Interviewer: What is the target?

Designer: It is a bacterial dipeptidyl-peptidase SH3 domain-containing protein from Sphingomonas, possibly just one domain of it.

Interviewer: The target sequence is: MIPTGGRPSGSSPTPIAEAPAGGFPLAGPSTHPDPRTHAYRQDLADIALAGTVIASHYAEPLQCHVARAAALKAGPSAESETLAELEPGASIRILDRSRGWVWGYAGGLVGYVSAAAVGA

The starting binder, a nanobody, is: QVQLQESGGGLEQAGDSLRLSCAASGLTSSLKAAGWFRQAPGKEREFVAYIHLRDGDTYYTNSVKGRFTISRDNAKNTVYLQMNSLKPEDTAVYYCARSDYKIKPDILAGYEYWGQGTQVTVSS

Here is the predicted structure of the unmutated complex.
């Protein structure tokens, strides 16, 4: 199953998600990283999260660029919340492409980008 | 890598003005967004102001609208927060933040780069 080795101490490098002193909720016996900043879901997770989260598969994010202006969306739907606007040439790192969307990172945020806006 | 340094904090009286600066150094050519956040003792860090570095579009939290102005000097890679009509409720550590992306202004996780903070104290 998932390796039982060490706990990920660096689940979030930025201090904004955690108060340094008295850190909740990551001080407890088990933690679930924030899925808005750590790419994981039941079927697929970032390989860097192996040992932290359980998923059916793990993948290395692939570096890509958007070919035209697009939104980073909270879900795989044009009606979902827009988290960021991506200009042509913006860097993203993707783990999955299906049903018209890519899923991965834009900077520190996890989200969906229309596959039509990402090059082949 | 981008490094941010805040300056200009201090002790002021209510009604006074103060100007904070945030200088960016390093690989700054990709930066798209800048924000100011603040954290009062015992409270969570909260959004104050945002500017898009290319378009100049700005956004503010309601409690500072009309009193605070965010601005930029792209030639100096510096962002400012002009704070007028200060109130004791503005007392906090102020942090500047930057992103390589045009992020939604109030999402803390969207900012990749953060300064160390500068203290602003407003006495009544």
């Amino acid at each position: 199953m998932i390796p039982t080795g060490g706990r990920p101490s660096g689940s979030s490098p930025t201090p904004i998600a955690e108060a340094p002193a008295g850190g909740f909720p990551l001080a407890g016996p088990s933690t679930h990283p924030d899925p808005r900043t750590h790419a994981y879901r039941q079927d697929l997770a970032d390989i860097a999260l192996a040992g932290t989260v359980i998923a059916s598969h793990y993948a290395e994010p692939l570096q890509c660029h958007v070919a035209r202006a697009a939104a980073l969306k909270a879900g795989p739907s044009a009606e979902s919340e827009t988290l960021a606007e991506l200009e042509p040439g913006a860097s993203i790192r993707i783990l999955d492409r299906s049903r018209g969307w890519v899923w991965g990172y834009a900077g520190g945020l996890v989200g969906y980008v229309s596959a039509a806006a990402v090059g082949a | 890598q981008v490094q941010l340094q805040e300056s200009g904090g201090g002790l002021e009286q209510a009604g006074d003005s103060l100007r904070l600066s945030c200088a960016a150094s390093g690989l700054t050519s990709s930066l798209k967004a800048a924000g100011w956040f603040r954290q009062a003792p015992g409270k969570e860090r909260e959004f104050v102001a945002y500017i898009h570095l290319r378009d100049g579009d700005t956004y503010y939290t309601n409690s500072v609208k009309g009193r605070f102005t965010i601005s930029r000097d792209n030639a100096k890679n510096t962002v400012y927060l002009q704070m007028n009509s200060l109130k004791p409720e503005d007392t906090a550590v102020y942090y500047c933040a930057r992103s390589d992306y045009k992020i939604k202004p109030d999402i803390l996780a969207g900012y990749e780069y953060w300064g160390q903070g500068t203290q602003v104290t407003v006495s009544s």

What is the site like?

Designer: It centers on the target's L83 to L86 strand, flanked by acidic E81 and E87. A106, G107, G108, L109 and R36 lie nearby. The binder approaches mainly through its CDR3 loop, and numbering is sequential along each chain. All structures and binding effects here are computed, not measured. Each mutant is compared with the reference, the best design so far.

Interviewer: What happens with Y101->F and G110->N in CDR3?

Designer: Computed binding goes down sharply. Binder Y101 rests against target L86, A106 and G107 and hydrogen-bonds to the S91 and G107 backbone, while G110 grazes target L109. Phenylalanine lacks the hydroxyl and asparagine adds bulk, but the mutant has no reliable pose to show which matters.

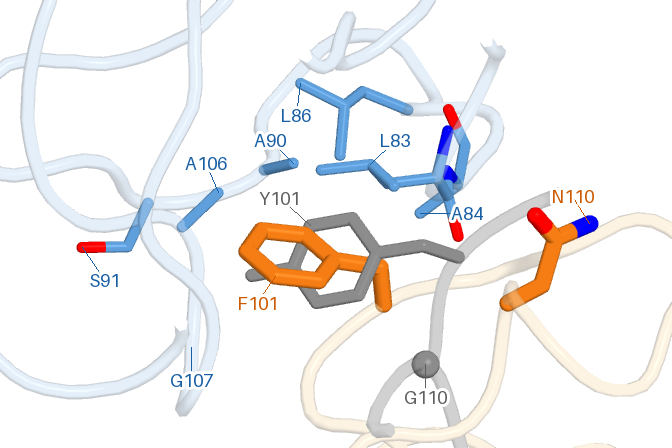
Y101->F and G110->N near target L86, S91, A106 and G107, with old side chains gray, new ones orange and target residues blue. These views use one predicted model apiece and draw its polar contacts as dashes; the text goes by what most predictions agree on, which may be fewer bonds.

Interviewer: And A109->Q with G110->D?

Designer: The calculation strongly disfavors them. Binder A109 only brushes target T37, G108 and L109. Two larger polar residues may be hard to fit here, though no dependable pose emerges.

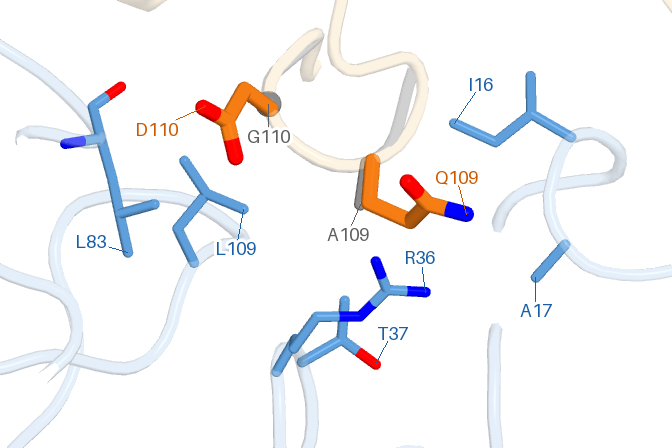
A109->Q and G110->D laid onto the reference pose, near target R36, T37 and L109.

Interviewer: What about K32->Y in CDR1 with I103->M in CDR3?

Designer: The predicted effect is strongly negative. Binder K32 lies against target E87, and I103 lightly touches L83, A84 and L109. Tyrosine removes a positive charge beside an acid, and methionine is more flexible than isoleucine. With the placement uncertain, either could be responsible.

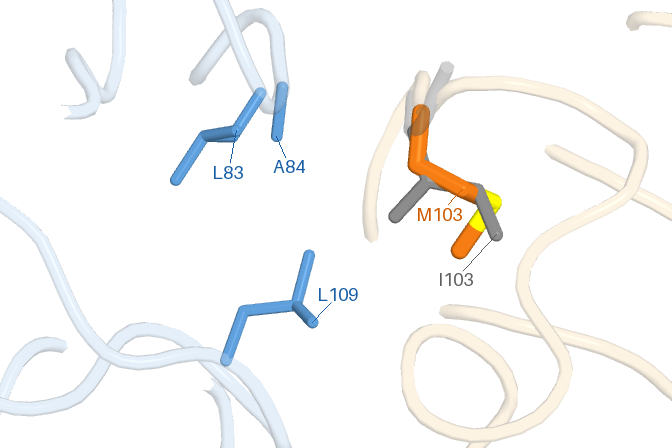
I103->M beside target L83, A84 and L109.

Interviewer: How do K102->R and G110->L fare?

Designer: Computed binding falls a long way. Binder K102 pairs backbone to backbone with target E85 and leans on it. Arginine keeps the charge, so I suspect crowding by leucine at 110, but there is no trustworthy pose to check.

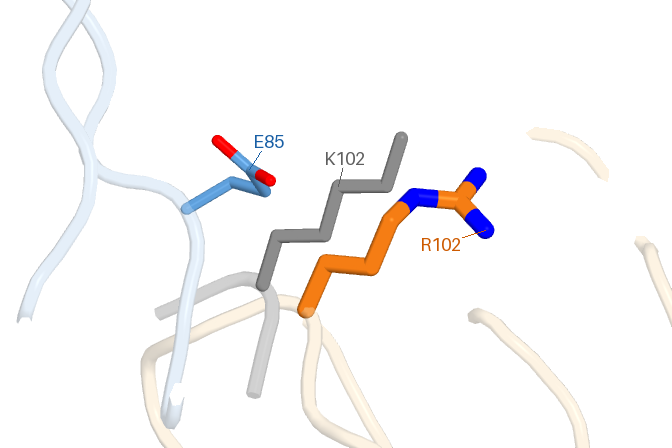
K102->R beside target E85.

Interviewer: What does I107->L do alone, in CDR3?

Designer: The predicted effect is about neutral. Leucine settles against target L83 and L109, which isoleucine only skims, but the pose shifts and binder K32 leaves E87. Gain and loss may cancel. The starting design remains the reference.

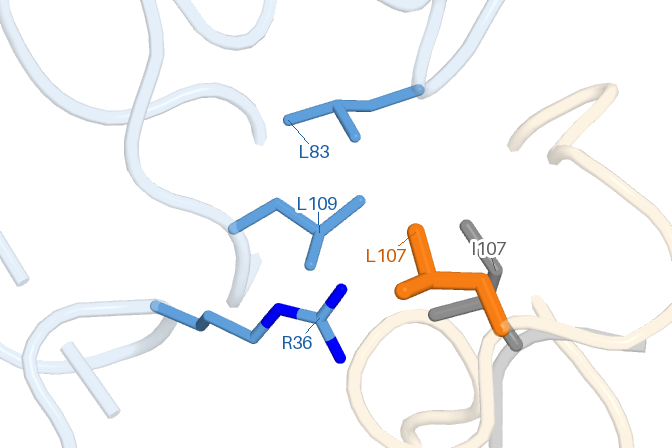
I107->L with target R36, L83 and L109.

Interviewer: And K32->R together with G110->S?

Designer: They are heavily disfavored by the calculation, which cannot place the binder with confidence. Arginine preserves the charge near target E87, and serine is small. Glycine can adopt backbone angles that other residues resist, so position 110 may need that freedom, although it has not been changed alone.

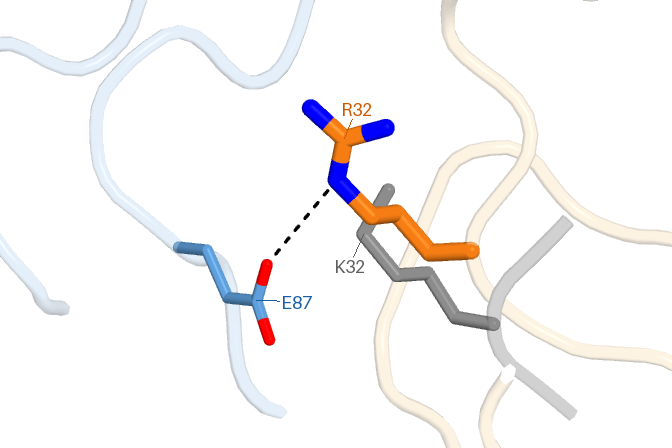
K32->R beside target E87.

Interviewer: What of K102->S with G110->D?

Designer: Computed binding drops steeply, and the pose is unresolved. Serine could still pair with the target's E85 backbone but offers little side chain to lean on it. The pair also makes the loop more negative, which may suit this acidic site poorly.

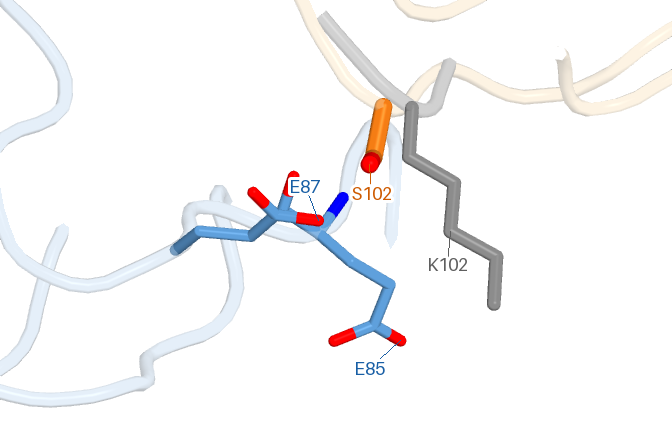
K102->S laid onto the reference pose, near target E85 and E87.

Interviewer: How about Y101->R and I103->M?

Designer: The predicted effect is negative and large. Arginine brings a charge to where tyrosine covers target L86 and A106, a plausibly costly mismatch. No credible pose results, and methionine may share the blame.

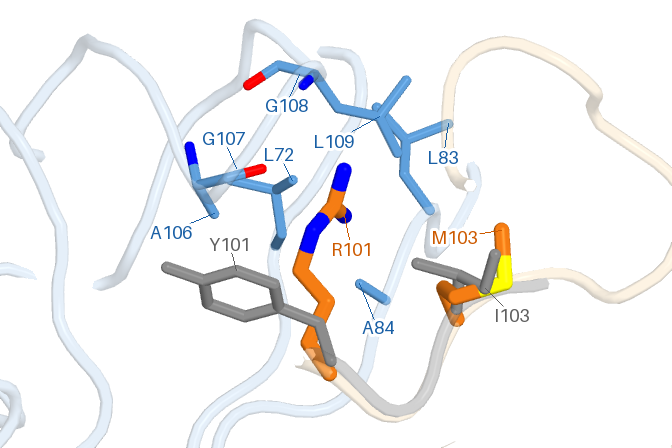
Y101->R and I103->M laid onto the reference pose, near target L83, A84, A106 and G107.

Interviewer: What comes of Y101->I and A109->P?

Designer: Computed binding goes up, and this mutant becomes the reference. Isoleucine gives up tyrosine's hydrogen bonds but keeps contact with target L86, A106 and G107 and adds A84. Proline rests on target R36. Elsewhere, binder I103 now presses on target L109, and binder E112 on G108. A branched hydrocarbon may fit this nonpolar patch better, and proline may steady the loop, but their contributions cannot be separated.

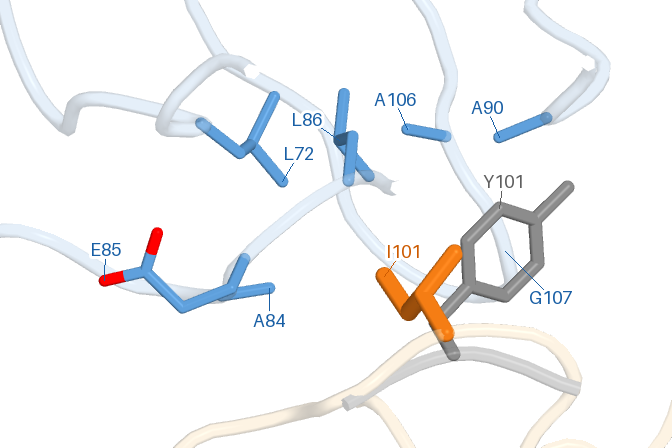
Y101->I among target L72, A84, L86, A106 and G107.

Interviewer: And K102->L on that background?

Designer: It is favored by the calculation and joins the reference. Lysine at this stage forms a salt bridge with target E87. Leucine loses that, yet retains the backbone bond to E85 and lies against both E85 and E87. Binder G110 also gains a backbone hydrogen bond with target G108. I infer that covering the glutamates' nonpolar stems matters more at 102 than matching their charge.

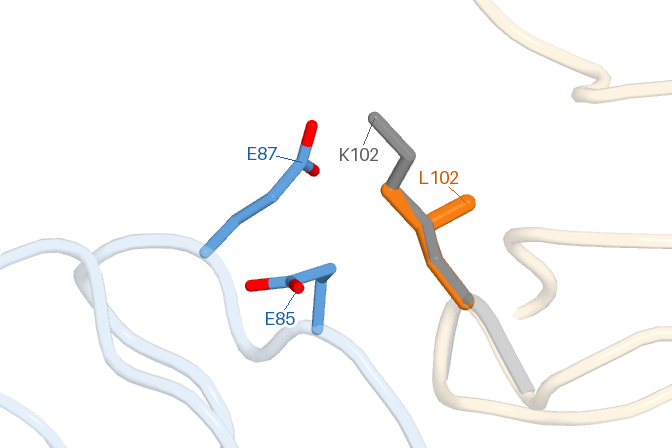
K102->L beside target E85 and E87.

Interviewer: What does E112->N do, toward the end of CDR3?

Designer: Computed binding goes down by a wide margin. Glutamate lies along target G107 and G108 and hydrogen-bonds to the G108 backbone. The shorter, neutral asparagine bonds to the G107 backbone instead and loses that close fit, while binder G110 loses its bond to G108. Glutamate's reach, charge or both seem important here.

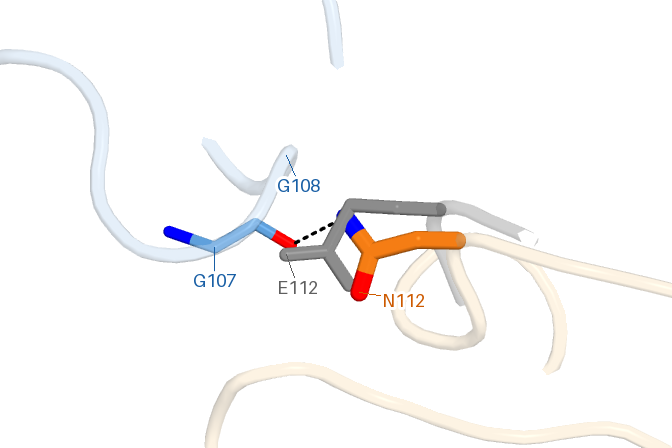
E112->N beside target G107 and G108.

Interviewer: What about I101->M and P109->D?

Designer: The calculation strongly disfavors the pair and finds no convincing pose. Methionine replaces the branched side chain on target A84, L86, A106 and G107. Aspartate might be expected to attract target R36, but it also removes proline's rigid ring from that contact.

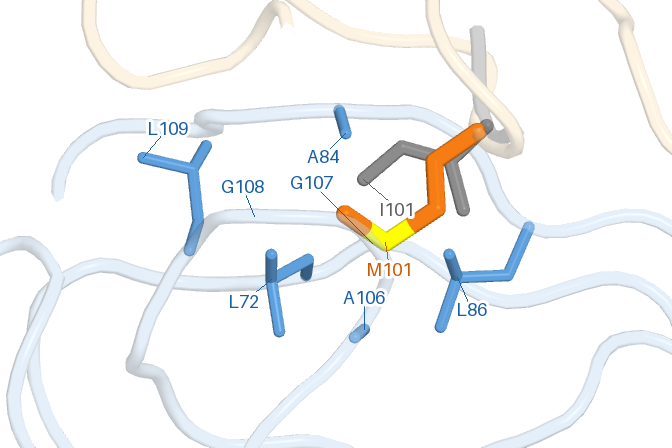
I101->M laid onto the reference pose, near target A84, L86, A106 and G107.

Interviewer: And I101->V with L102->A?

Designer: The predicted effect is sharply negative. Valine no longer reaches target G107, and alanine keeps the E85 backbone bond without covering E85 or E87. The pose shifts, binder I103 trades target L109 for A84, and the K32 salt bridge to E87 and the G110 bond to G108 disappear. Together, the smaller side chains probably leave the interface underfilled.

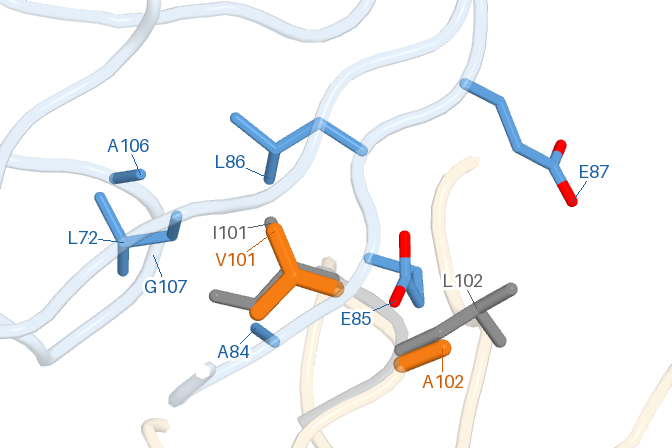
I101->V and L102->A near target A84, E85, L86, E87 and G107.

Interviewer: How do I101->F and I103->V compare?

Designer: Computed binding goes down, though less drastically. Phenylalanine keeps target L86, A106 and G107 but misses A84, and valine only grazes L109. Binder L102 loses contact with E87, and both G110 and E112 loosen from G108. A flat ring and a shorter neighbor may seat the whole loop less well.

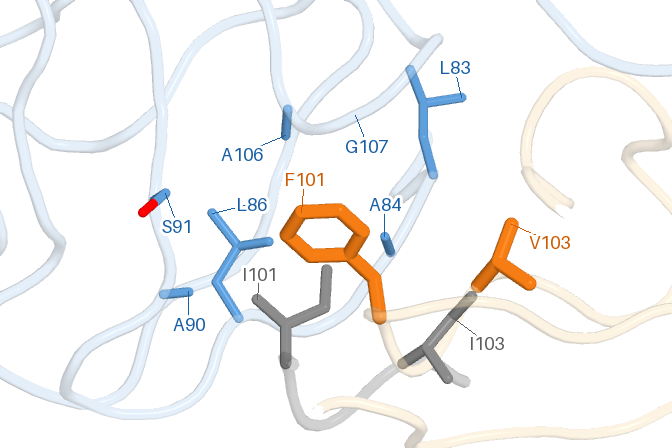
I101->F and I103->V near target L83, A84, L86, A106 and G107.

Interviewer: What happens with P109->I and G110->Y?

Designer: They are strongly disfavored by the calculation. In the reference, proline touches target R36 and glycine bonds to the G108 backbone. Bulky replacements could disrupt this stretch of the loop, but the modelled pose is too uncertain to confirm it.

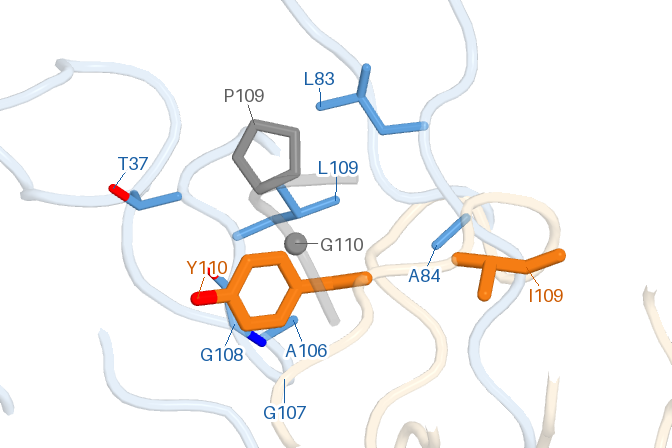
P109->I and G110->Y laid onto the reference pose, near target T37, G108 and L109.

Interviewer: And R54->Y in CDR2, with I107->V?

Designer: Computed binding declines steeply. Binder R54 forms a salt bridge with target E87, whereas tyrosine makes no lasting contact. Valine keeps target L109 but loses L83, which isoleucine now touches firmly, and the G110 bond to G108 goes too. Both the lost charge pair and the reduced nonpolar contact could contribute.

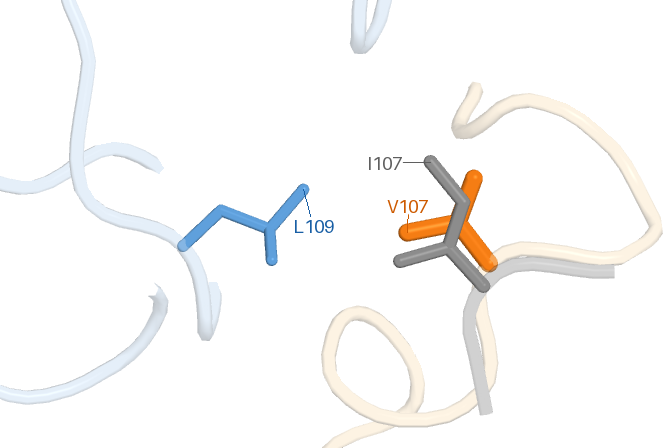
I107->V beside target L109, with the old binder laid onto the new pose.

Interviewer: What about L102->Y and E112->D?

Designer: The predicted effect is markedly negative. Tyrosine keeps leucine's contacts and adds a hydrogen bond to target E87. Aspartate still bonds to the G108 backbone and touches G107, but no longer lies against G108. Such modest changes hardly explain so large a drop, although shortening 112 is a feature shared with the asparagine mutant.

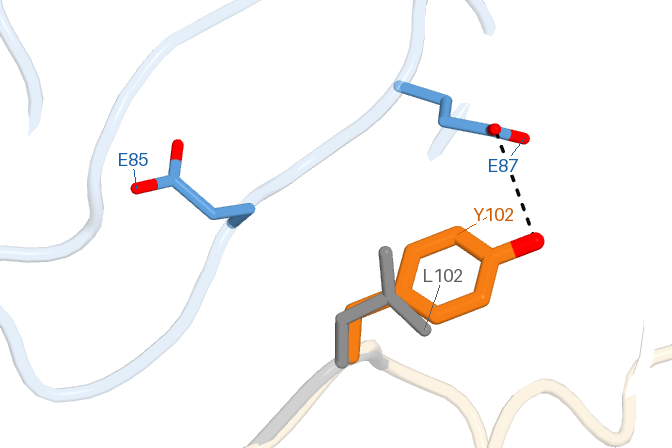
L102->Y beside target E85 and E87, with the old binder laid onto the new pose.

Interviewer: How do H52->R in CDR2 and I103->P fare?

Designer: The calculation favors them, making this mutant the reference. Histidine has no stable target contact, while arginine forms a salt bridge with E87. Proline merely brushes target L83 and A84, giving up isoleucine's contact with L109. Binder I107 also leaves L109, and the G110 bond to G108 is lost. The new charge pair, perhaps with a stiffer loop, may outweigh those losses, though neither substitution appears alone.

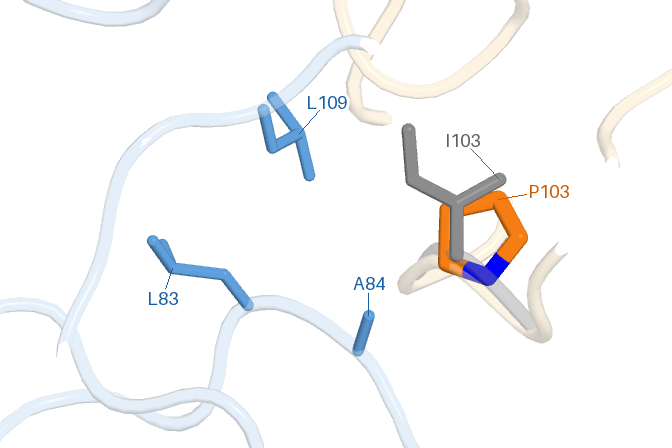
I103->P beside target L83, A84 and L109.

Interviewer: Which design comes out best overall?

Designer: That one, carrying H52->R, Y101->I, K102->L, I103->P and A109->P. Its predicted binding is far better than the starting design's, and its interface is modelled with confidence.

Its sequence is: QVQLQESGGGLEQAGDSLRLSCAASGLTSSLKAAGWFRQAPGKEREFVAYIRLRDGDTYYTNSVKGRFTISRDNAKNTVYLQMNSLKPEDTAVYYCARSDILPKPDILPGYEYWGQGTQVTVSS

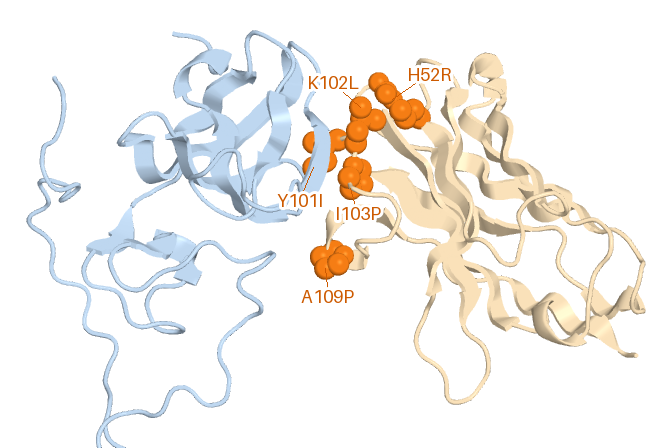
The final complex, with the target pale blue, the binder pale orange and side chains that differ from the start shown as orange spheres.

Interviewer: So what does this target want from a binder?

Designer: The predictions favor a CDR3 that pairs with the target's strand, through backbone bonds from binder L102 to E85 and from K104 to L83. Around that, they favor medium-sized nonpolar side chains: isoleucine at 101 over target A84, L86, A106 and G107, leucine at 102 across E85 and E87, and isoleucine at 107 against L83, where leucine is about neutral in the starting design.

Positive charges are favored where binder R52 and R54 meet target E87 and where K104 meets E81. Position 112 prefers glutamate against target G107 and G108. Proline at 109, against target R36, and proline at 103 both belong to favored pairs.

The predictions argue against swapping E112 for a shorter residue, shrinking 101 and 102 together, or giving up R54 and I107 together. They also favor keeping glycine at 110. Its bond to target G108 appears dispensable, yet every mutant replacing it loses a reliable pose, albeit always alongside another substitution.